# Side-chain replacements in an antibody Fv against an SMI1/KNR4 family protein

The target is an SMI1/KNR4 family protein from Bacillales, possibly a single domain of it.

Target sequence: MIFEKISFYPGKITYEDFDIDINKPLDFEDDGLKEDMFKVQYPDNFILDIGWYSGVNKFNIYIIKDFDWDNPIKKTECDLVDLYSKTETYAVYIRDLLSN

Starting Fv, with VH and VL each numbered sequentially: VH: QVQLQQSDAELVKPGASVKISCKASGYDFTEYLMHWVKQKPEQGLEWIGYIDPSNGQTKYNEKFKGKATLTADKSSSTAYMQLNSLTSEDSAVYFCKMGHPGYWGQGTTLTVSS VL: DIVMTQSQKFMSTSLGNRVSVTCKASQNINNNVAWFQQKPGQSPKTLIYSASNRLSGVPDRFTGSGSGTDFTLTINNVQSEDLAEYFCQQNGNLPRTFGGGTKLEIK

Structure prediction before any mutation:
Amino acid sequence: MIFEKISFYPGKITYEDFDIDINKPLDFEDDGLKEDMFKVQYPDNFILDIGWYSGVNKFNIYIIKDFDWDNPIKKTECDLVDLYSKTETYAVYIRDLLSN
Amino acid sequence: QVQLQQSDAELVKPGASVKISCKASGYDFTEYLMHWVKQKPEQGLEWIGYIDPSNGQTKYNEKFKGKATLTADKSSSTAYMQLNSLTSEDSAVYFCKMGHPGYWGQGTTLTVSS
Amino acid sequence: DIVMTQSQKFMSTSLGNRVSVTCKASQNINNNVAWFQQKPGQSPKTLIYSASNRLSGVPDRFTGSGSGTDFTLTINNVQSEDLAEYFCQQNGNLPRTFGGGTKLEIK
Repeated sequence: MIFEKISFYPGKITYEDFDIDINKPLDFEDDGLKEDMFKVQYPDNFILDIGWYSGVNKFNIYIIKDFDWDNPIKKTECDLVDLYSKTETYAVYIRDLLSN
Repeated sequence: QVQLQQSDAELVKPGASVKISCKASGYDFTEYLMHWVKQKPEQGLEWIGYIDPSNGQTKYNEKFKGKATLTADKSSSTAYMQLNSLTSEDSAVYFCKMGHPGYWGQGTTLTVSS
Repeated sequence: DIVMTQSQKFMSTSLGNRVSVTCKASQNINNNVAWFQQKPGQSPKTLIYSASNRLSGVPDRFTGSGSGTDFTLTINNVQSEDLAEYFCQQNGNLPRTFGGGTKLEIK
């Protein structure tokens, strides 16, 4: 549970399929690294999405509005060491934005 | 260390405008909303609005539409609030506040006096 | 606008006591409440967010509770440095609104 201490409220986790252990190096054959790894659905059609892009060996974290994947509200690429902090930052941003 | 450093106190005449700055350091300025809050002596706190420094989008309390204008400069990690057509009712301490987790600037005292 | 009511404007207590500051919202705001401390001459400091989550660096004698419309900030083992005004804020609706504040005095 890599994101155990992150609150995604008011979003609901709708997809979670990966085997990453934050205390171990990435195992590209065994950790379930794929484009569809983690997704949180929010009110007002916001989505937080995390996937792995093997072409660049990076995680991609997106905030999407109204299913517009071509024009994300936020997008970043990161390595495992930054994955937790970047995810938390994006969850905080969405929560603050939706506090209306 | 997260720090929000606001510009110095202002003494201005009615009808003037003022621009208060809030310089952010110790975090990625574009990753969080920046909020502005008004505090009058002997009165409570009022939320003015926010700006998203990443794209310049703003949201205002209806009470402050036309009074306050929020901007941000990504290159200097600085948010600004301009207050227009000042009256004595605008005399207050104004705070910038990083969105959650809630770090506050030190406040800027505005005195509108004739 | 959502009205946040802090019915007690002043509270007085002694060192080591427990005090509870209350805040009532005019409509259901789930857990969308933050608590701030403002010491004389200083800017506000966030203590609690999302009704019960303590910000890093805030002493564990500060606890938040409640949901819906009724919220409480509890200060256990009150210390002299807890002399301050305490505000609640709702952030579930725009405009975001604050309670009127509760001044805590230490005898």

Every structure and outcome here is a computed prediction, not a laboratory measurement.

## CDR-H1 and the target helix

In round 1, under VH p.Leu33Ile, predicted binding is worse than for the starting design. VH Leu33 rests against Tyr93 and Asp96 on the target helix, whereas the variant has no reliable pose. Isoleucine is just as hydrophobic but branches nearer the backbone, so shape may matter here.

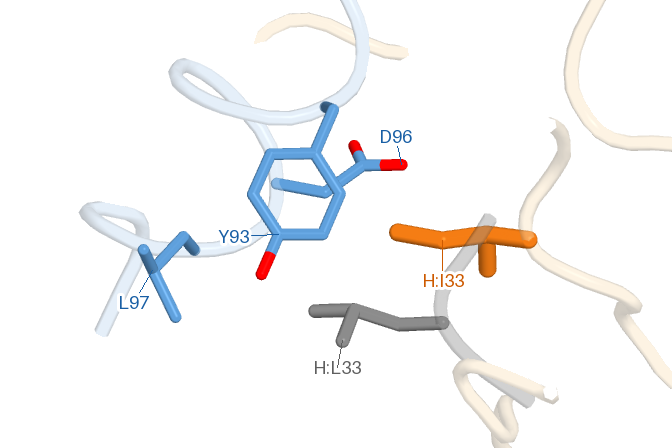
VH p.Leu33Ile beside target Tyr93, Asp96 and Leu97, with the old side chain gray, the new one orange and target residues blue. These views use one predicted model apiece and draw its polar contacts as dashes; the discussion ignores those that don't recur across predictions.

In round 2, with VH p.Leu33Lys, predicted affinity falls. Again the complex cannot be placed with confidence. Lysine could in principle pair with target Asp96, but a flexible, charged chain is probably a poor substitute for leucine against the Tyr93 ring. The starting design remains the running best.

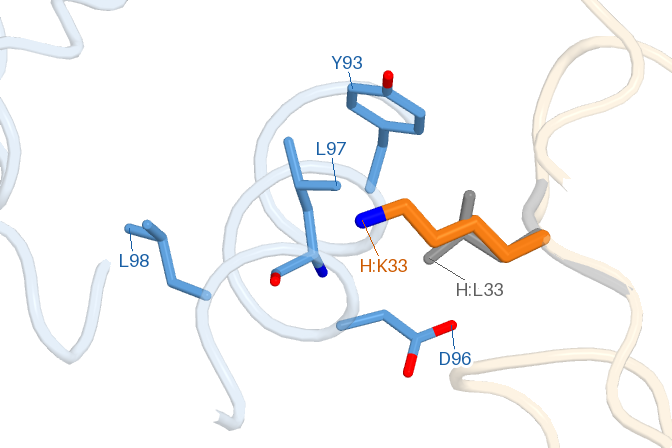
VH p.Leu33Lys laid onto the earlier pose, with target Tyr93, Asp96, Leu97 and Leu98.

## The light-chain loops and CDR-H1

Round 3 combines VH p.Lys59Gln and VL p.Leu94Tyr, which are predicted to make the Fv bind better. In CDR-H2, VH Lys59 only grazes target Asn100, and glutamine finds no lasting partner. In CDR-L3, VL Leu94 lies against Asn100, while tyrosine hydrogen-bonds to the backbone of target Asp96 and Leu97 and meets Ser99. Its hydroxyl plausibly suits the helix end, where backbone groups lack partners.

Elsewhere, VL Asn31 and Asn32 gain hydrogen bonds to target Arg95, and VL Asn91 loses its bond to Ser99. This round does not separate the replacements, and both enter the running best.

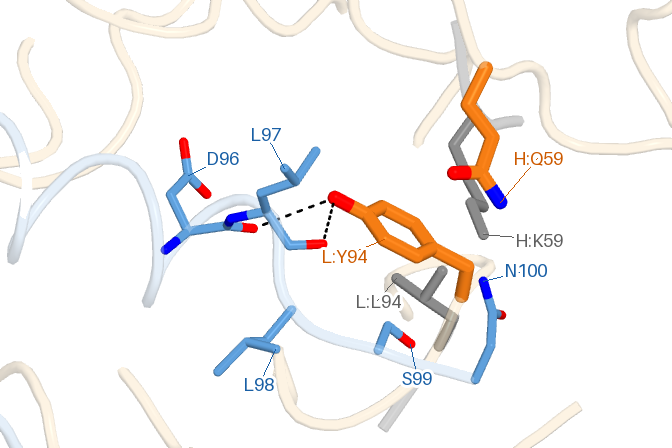
VL p.Leu94Tyr and VH p.Lys59Gln, with target Asp96 through Asn100.

In round 4, VH p.Thr30Asn, VH p.Leu33Asn and VL p.Tyr94Phe together probably impair binding severely. No dependable pose emerges. Before the change, VH Thr30 bonds through its backbone to target Lys74, VH Leu33 covers part of the helix, and VL Tyr94 bonds to the helix end. Losing either the leucine's nonpolar surface or the tyrosine's hydroxyl could be costly, but the blame cannot be divided.

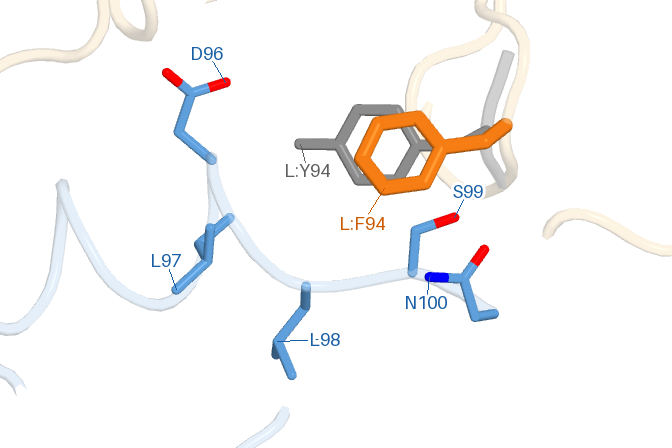
VL p.Tyr94Phe laid onto the earlier pose, with target Asp96 through Asn100.

In round 5, under VH p.Gln59Lys, VL p.Asn32Leu and VL p.Gly92Ile, modelled binding is better. Neither residue at VH 59 holds a steady contact. In CDR-L1, VL Leu32 trades asparagine's hydrogen bond to target Arg95 for packing against Arg95 and Tyr9. VL Ile92 also reaches Tyr9, where glycine only skims Ser99 and Asn100. Nonpolar cover for the Tyr9 ring is a plausible benefit, though no replacement is tested alone.

VL Tyr49 and Asn53 also gain hydrogen bonds to target Glu88 and the Lys5 backbone, respectively, while VL Asn31 loses its bond to Arg95. All three replacements are carried forward.

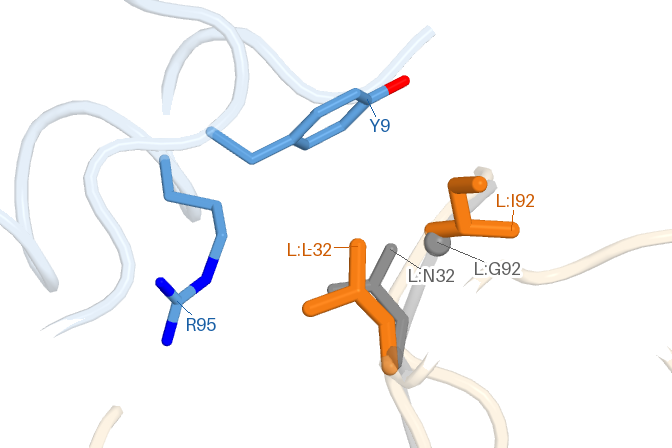
VL p.Asn32Leu and p.Gly92Ile with target Tyr9 and Arg95, the old binder laid onto the new pose.

In round 6, with VH p.Glu31Leu, predicted affinity falls sharply. VH Glu31 forms a salt bridge with target Lys86 and leans on Thr89. Leucine cannot pair with a charge, and it turns up beside target Tyr9 and Arg95 in a shifted pose. The glutamate may help hold the Fv in register.

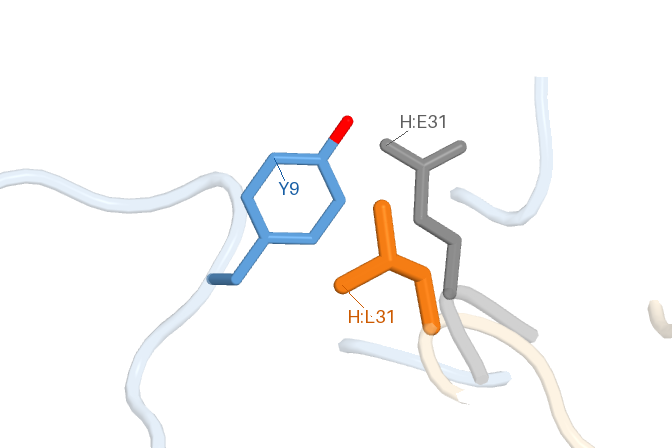
VH p.Glu31Leu with target Tyr9, the old binder laid onto the new pose.

Round 7 tests VL p.Tyr94Leu, which is predicted to make the Fv bind far worse. Tyrosine hydrogen-bonds to target Asp96 and shares a backbone bond with Asn100. Leucine keeps only the contact with Ser99, and VL Asn53 loses its bond to target Lys5. This isolated reversal suggests that tyrosine contributes to the gain in round 3.

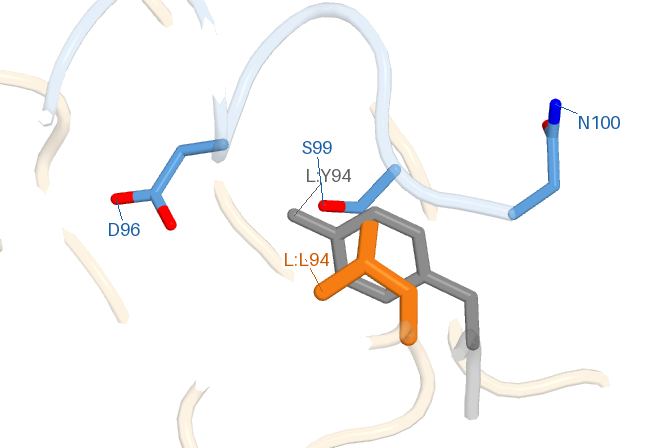
VL p.Tyr94Leu with target Asp96, Ser99 and Asn100.

In round 8, VH p.Leu33Arg probably impairs binding greatly. The leucine's fit against target Tyr93 and Asp96 gives way to an uncertain pose. As with lysine, a nearby aspartate does not appear to justify a long, positive side chain here.

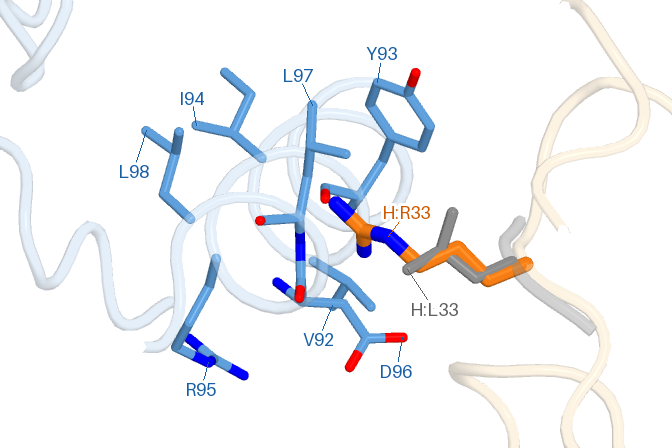
VH p.Leu33Arg laid onto the earlier pose, with target Val92 through Leu98.

In round 9, under VL p.Tyr94Ile, computed binding is much worse. Isoleucine still touches target Ser99, but the bonds to Asp96 and Asn100 disappear and the pose moves. Like leucine, it lacks tyrosine's reach and hydroxyl. The round 5 design remains the running best.

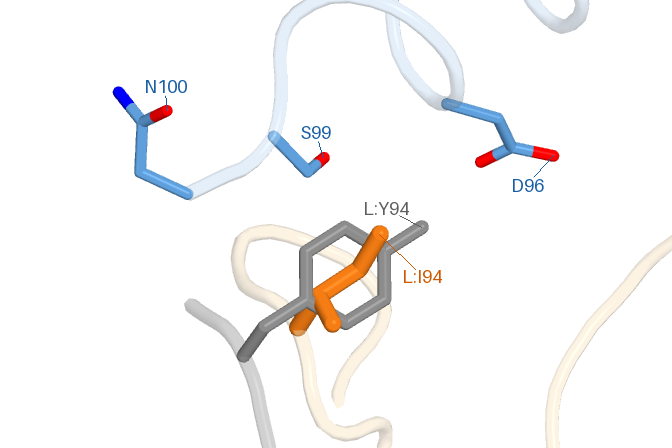
VL p.Tyr94Ile with target Asp96, Ser99 and Asn100.

## Around target Asp96 and Lys5

In round 10, with VH p.His35Tyr and VL p.Asn53Glu, expected affinity falls. VH His35 hydrogen-bonds to target Asp96, which the larger tyrosine merely brushes. In CDR-L2, VL Asn53 bonds to the backbone of target Lys5, but glutamate makes little contact and no salt bridge. Unlike asparagine, its side chain cannot donate a hydrogen bond. Either loss could explain the result.

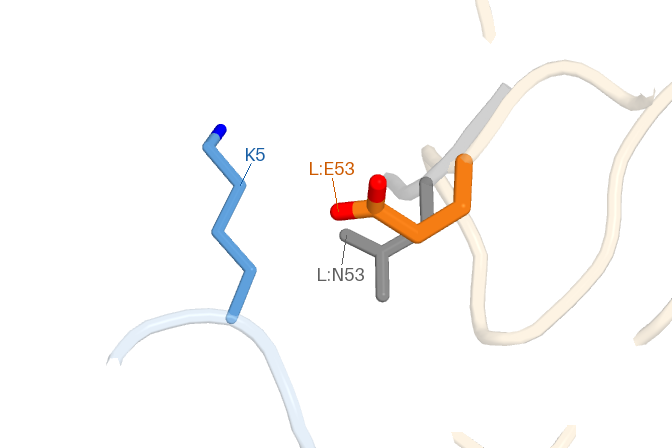
VL p.Asn53Glu with target Lys5.

Round 11 pairs VH p.His35Leu with VH p.Tyr50Trp, which are predicted to make the Fv bind far worse. VH Trp50 settles against target Leu97, which tyrosine scarcely reaches. However, VH Leu35 gives up the bond to target Asp96, and VL Arg96 loses its bond to Ser99. The added packing seems not to repay these polar losses, although tryptophan's bulk could itself be a problem.

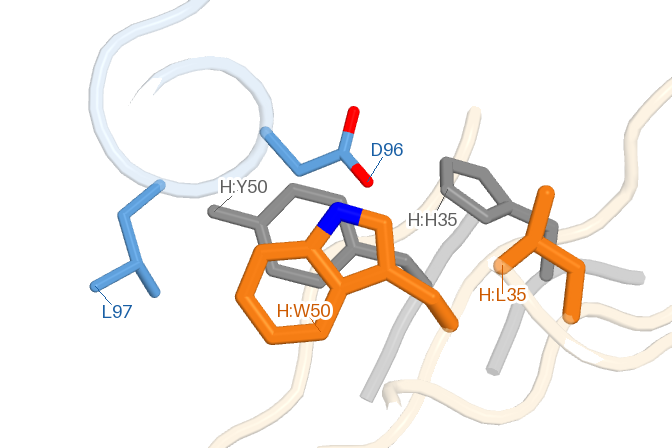
VH p.Tyr50Trp and p.His35Leu with target Asp96 and Leu97.

In round 12, VH p.His35Tyr with VL p.Arg96His probably impairs binding severely. This time VH Tyr35 keeps a hydrogen bond to target Asp96. VL Arg96 forms a salt bridge with that aspartate and bonds to Ser99, whereas the shorter, mostly neutral histidine hardly reaches either. VL Tyr94 also loses its backbone bond to target Asn100, though VH Asp52 gains a salt bridge with Lys74. Losing the arginine is a likely cause, but is not isolated. The running best is unchanged.

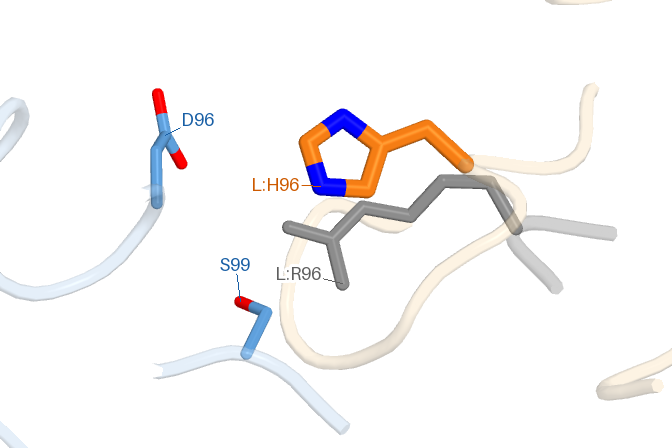
VL p.Arg96His with target Asp96 and Ser99.

## CDR-L1, CDR-L3 and CDR-H1

In round 13, under VL p.Asn30Arg, predicted binding is better. VL Asn30 sits at the edge of target Tyr9, while arginine lies against it, and VL Tyr94 gains packing with target Asn100. Arginine's long chain and flat, charged tip often suit aromatic rings, which may explain the gain. It joins the running best.

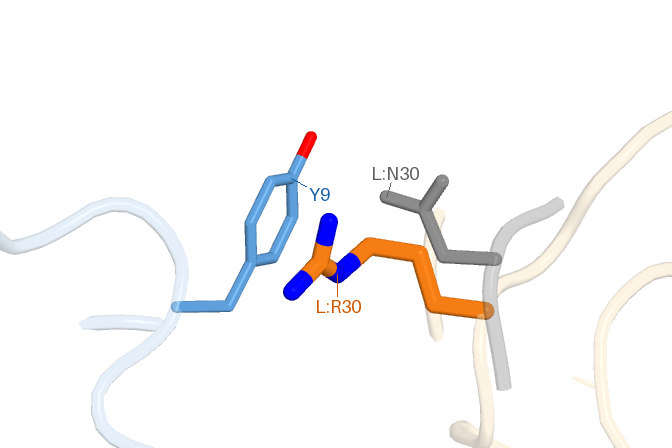
VL p.Asn30Arg with target Tyr9.

In round 14, with VL p.Tyr94Leu on this new background, modelled affinity falls steeply. Tyrosine spans target Asp96, Ser99 and Asn100, but leucine retains only Ser99, to which VL Arg96 loses its bond. New contacts from VH Tyr50 to target Asp96 and from VH Asp52 to Lys74 apparently fail to compensate. The tyrosine stays.

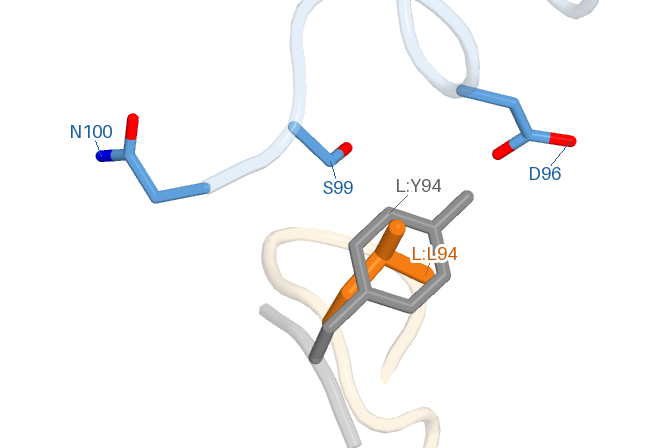
VL p.Tyr94Leu with target Asp96, Ser99 and Asn100.

Round 15 tests VH p.Tyr32His, which is predicted to make the Fv bind better. Both rings rest against target Thr89, so the local contacts do not explain the difference. VH Ser54 gains a hydrogen bond to target Lys74, perhaps because the smaller ring lets the neighboring loops settle. The replacement is kept.

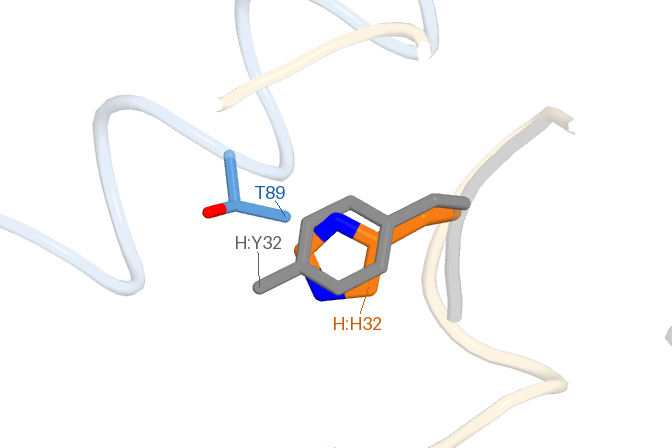
VH p.Tyr32His with target Thr89.

## The whole interface

The round 15 design is the best overall, with a confidently modelled interface and far better predicted binding than the start. It carries VH p.Tyr32His and VL p.Asn30Arg, p.Asn32Leu, p.Gly92Ile and p.Leu94Tyr.

Final Fv: VH: QVQLQQSDAELVKPGASVKISCKASGYDFTEHLMHWVKQKPEQGLEWIGYIDPSNGQTKYNEKFKGKATLTADKSSSTAYMQLNSLTSEDSAVYFCKMGHPGYWGQGTTLTVSS VL: DIVMTQSQKFMSTSLGNRVSVTCKASQNIRNLVAWFQQKPGQSPKTLIYSASNRLSGVPDRFTGSGSGTDFTLTINNVQSEDLAEYFCQQNINYPRTFGGGTKLEIK

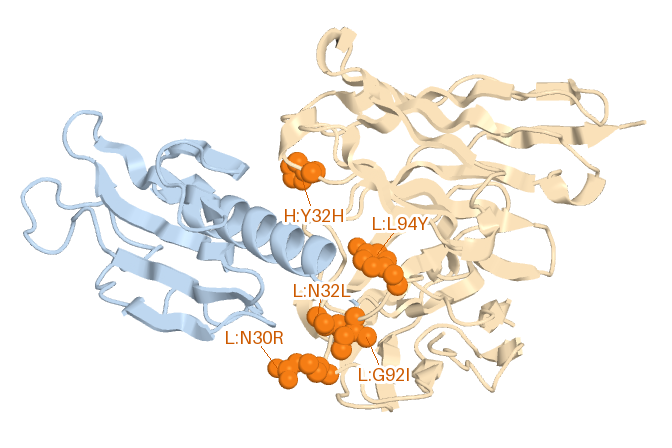
The final complex, with the target pale blue, the binder pale orange and side chains that differ from the start as orange spheres.

Along the target helix, the predictions favor leucine at VH 33 against Tyr93 and Asp96, histidine over tyrosine at VH 32 against Thr89, and glutamate at VH 31, which finally bonds to Tyr90. At the helix end, they favor tyrosine at VL 94 for hydrogen bonding and packing. Around target Tyr9, they favor arginine at VL 30 and, as a pair, nonpolar side chains at VL 32 and 92.

Evidence from combined replacements supports keeping VL Arg96 for its salt bridge to target Asp96, VL Asn53 for the Lys5 backbone, and VH His35, although its bond to Asp96 is not seen in the final model. That model also has VH Thr30, Asp52 and Ser54 engaging target Lys74, and VH His100 and VL Tyr49 bonding to Glu88.

The predictions argue against isoleucine or positive side chains at VH 33, aliphatic side chains at VL 94, and leucine at VH 31. They favor adding packing around target Tyr9 while preserving the polar partners of target Asp96.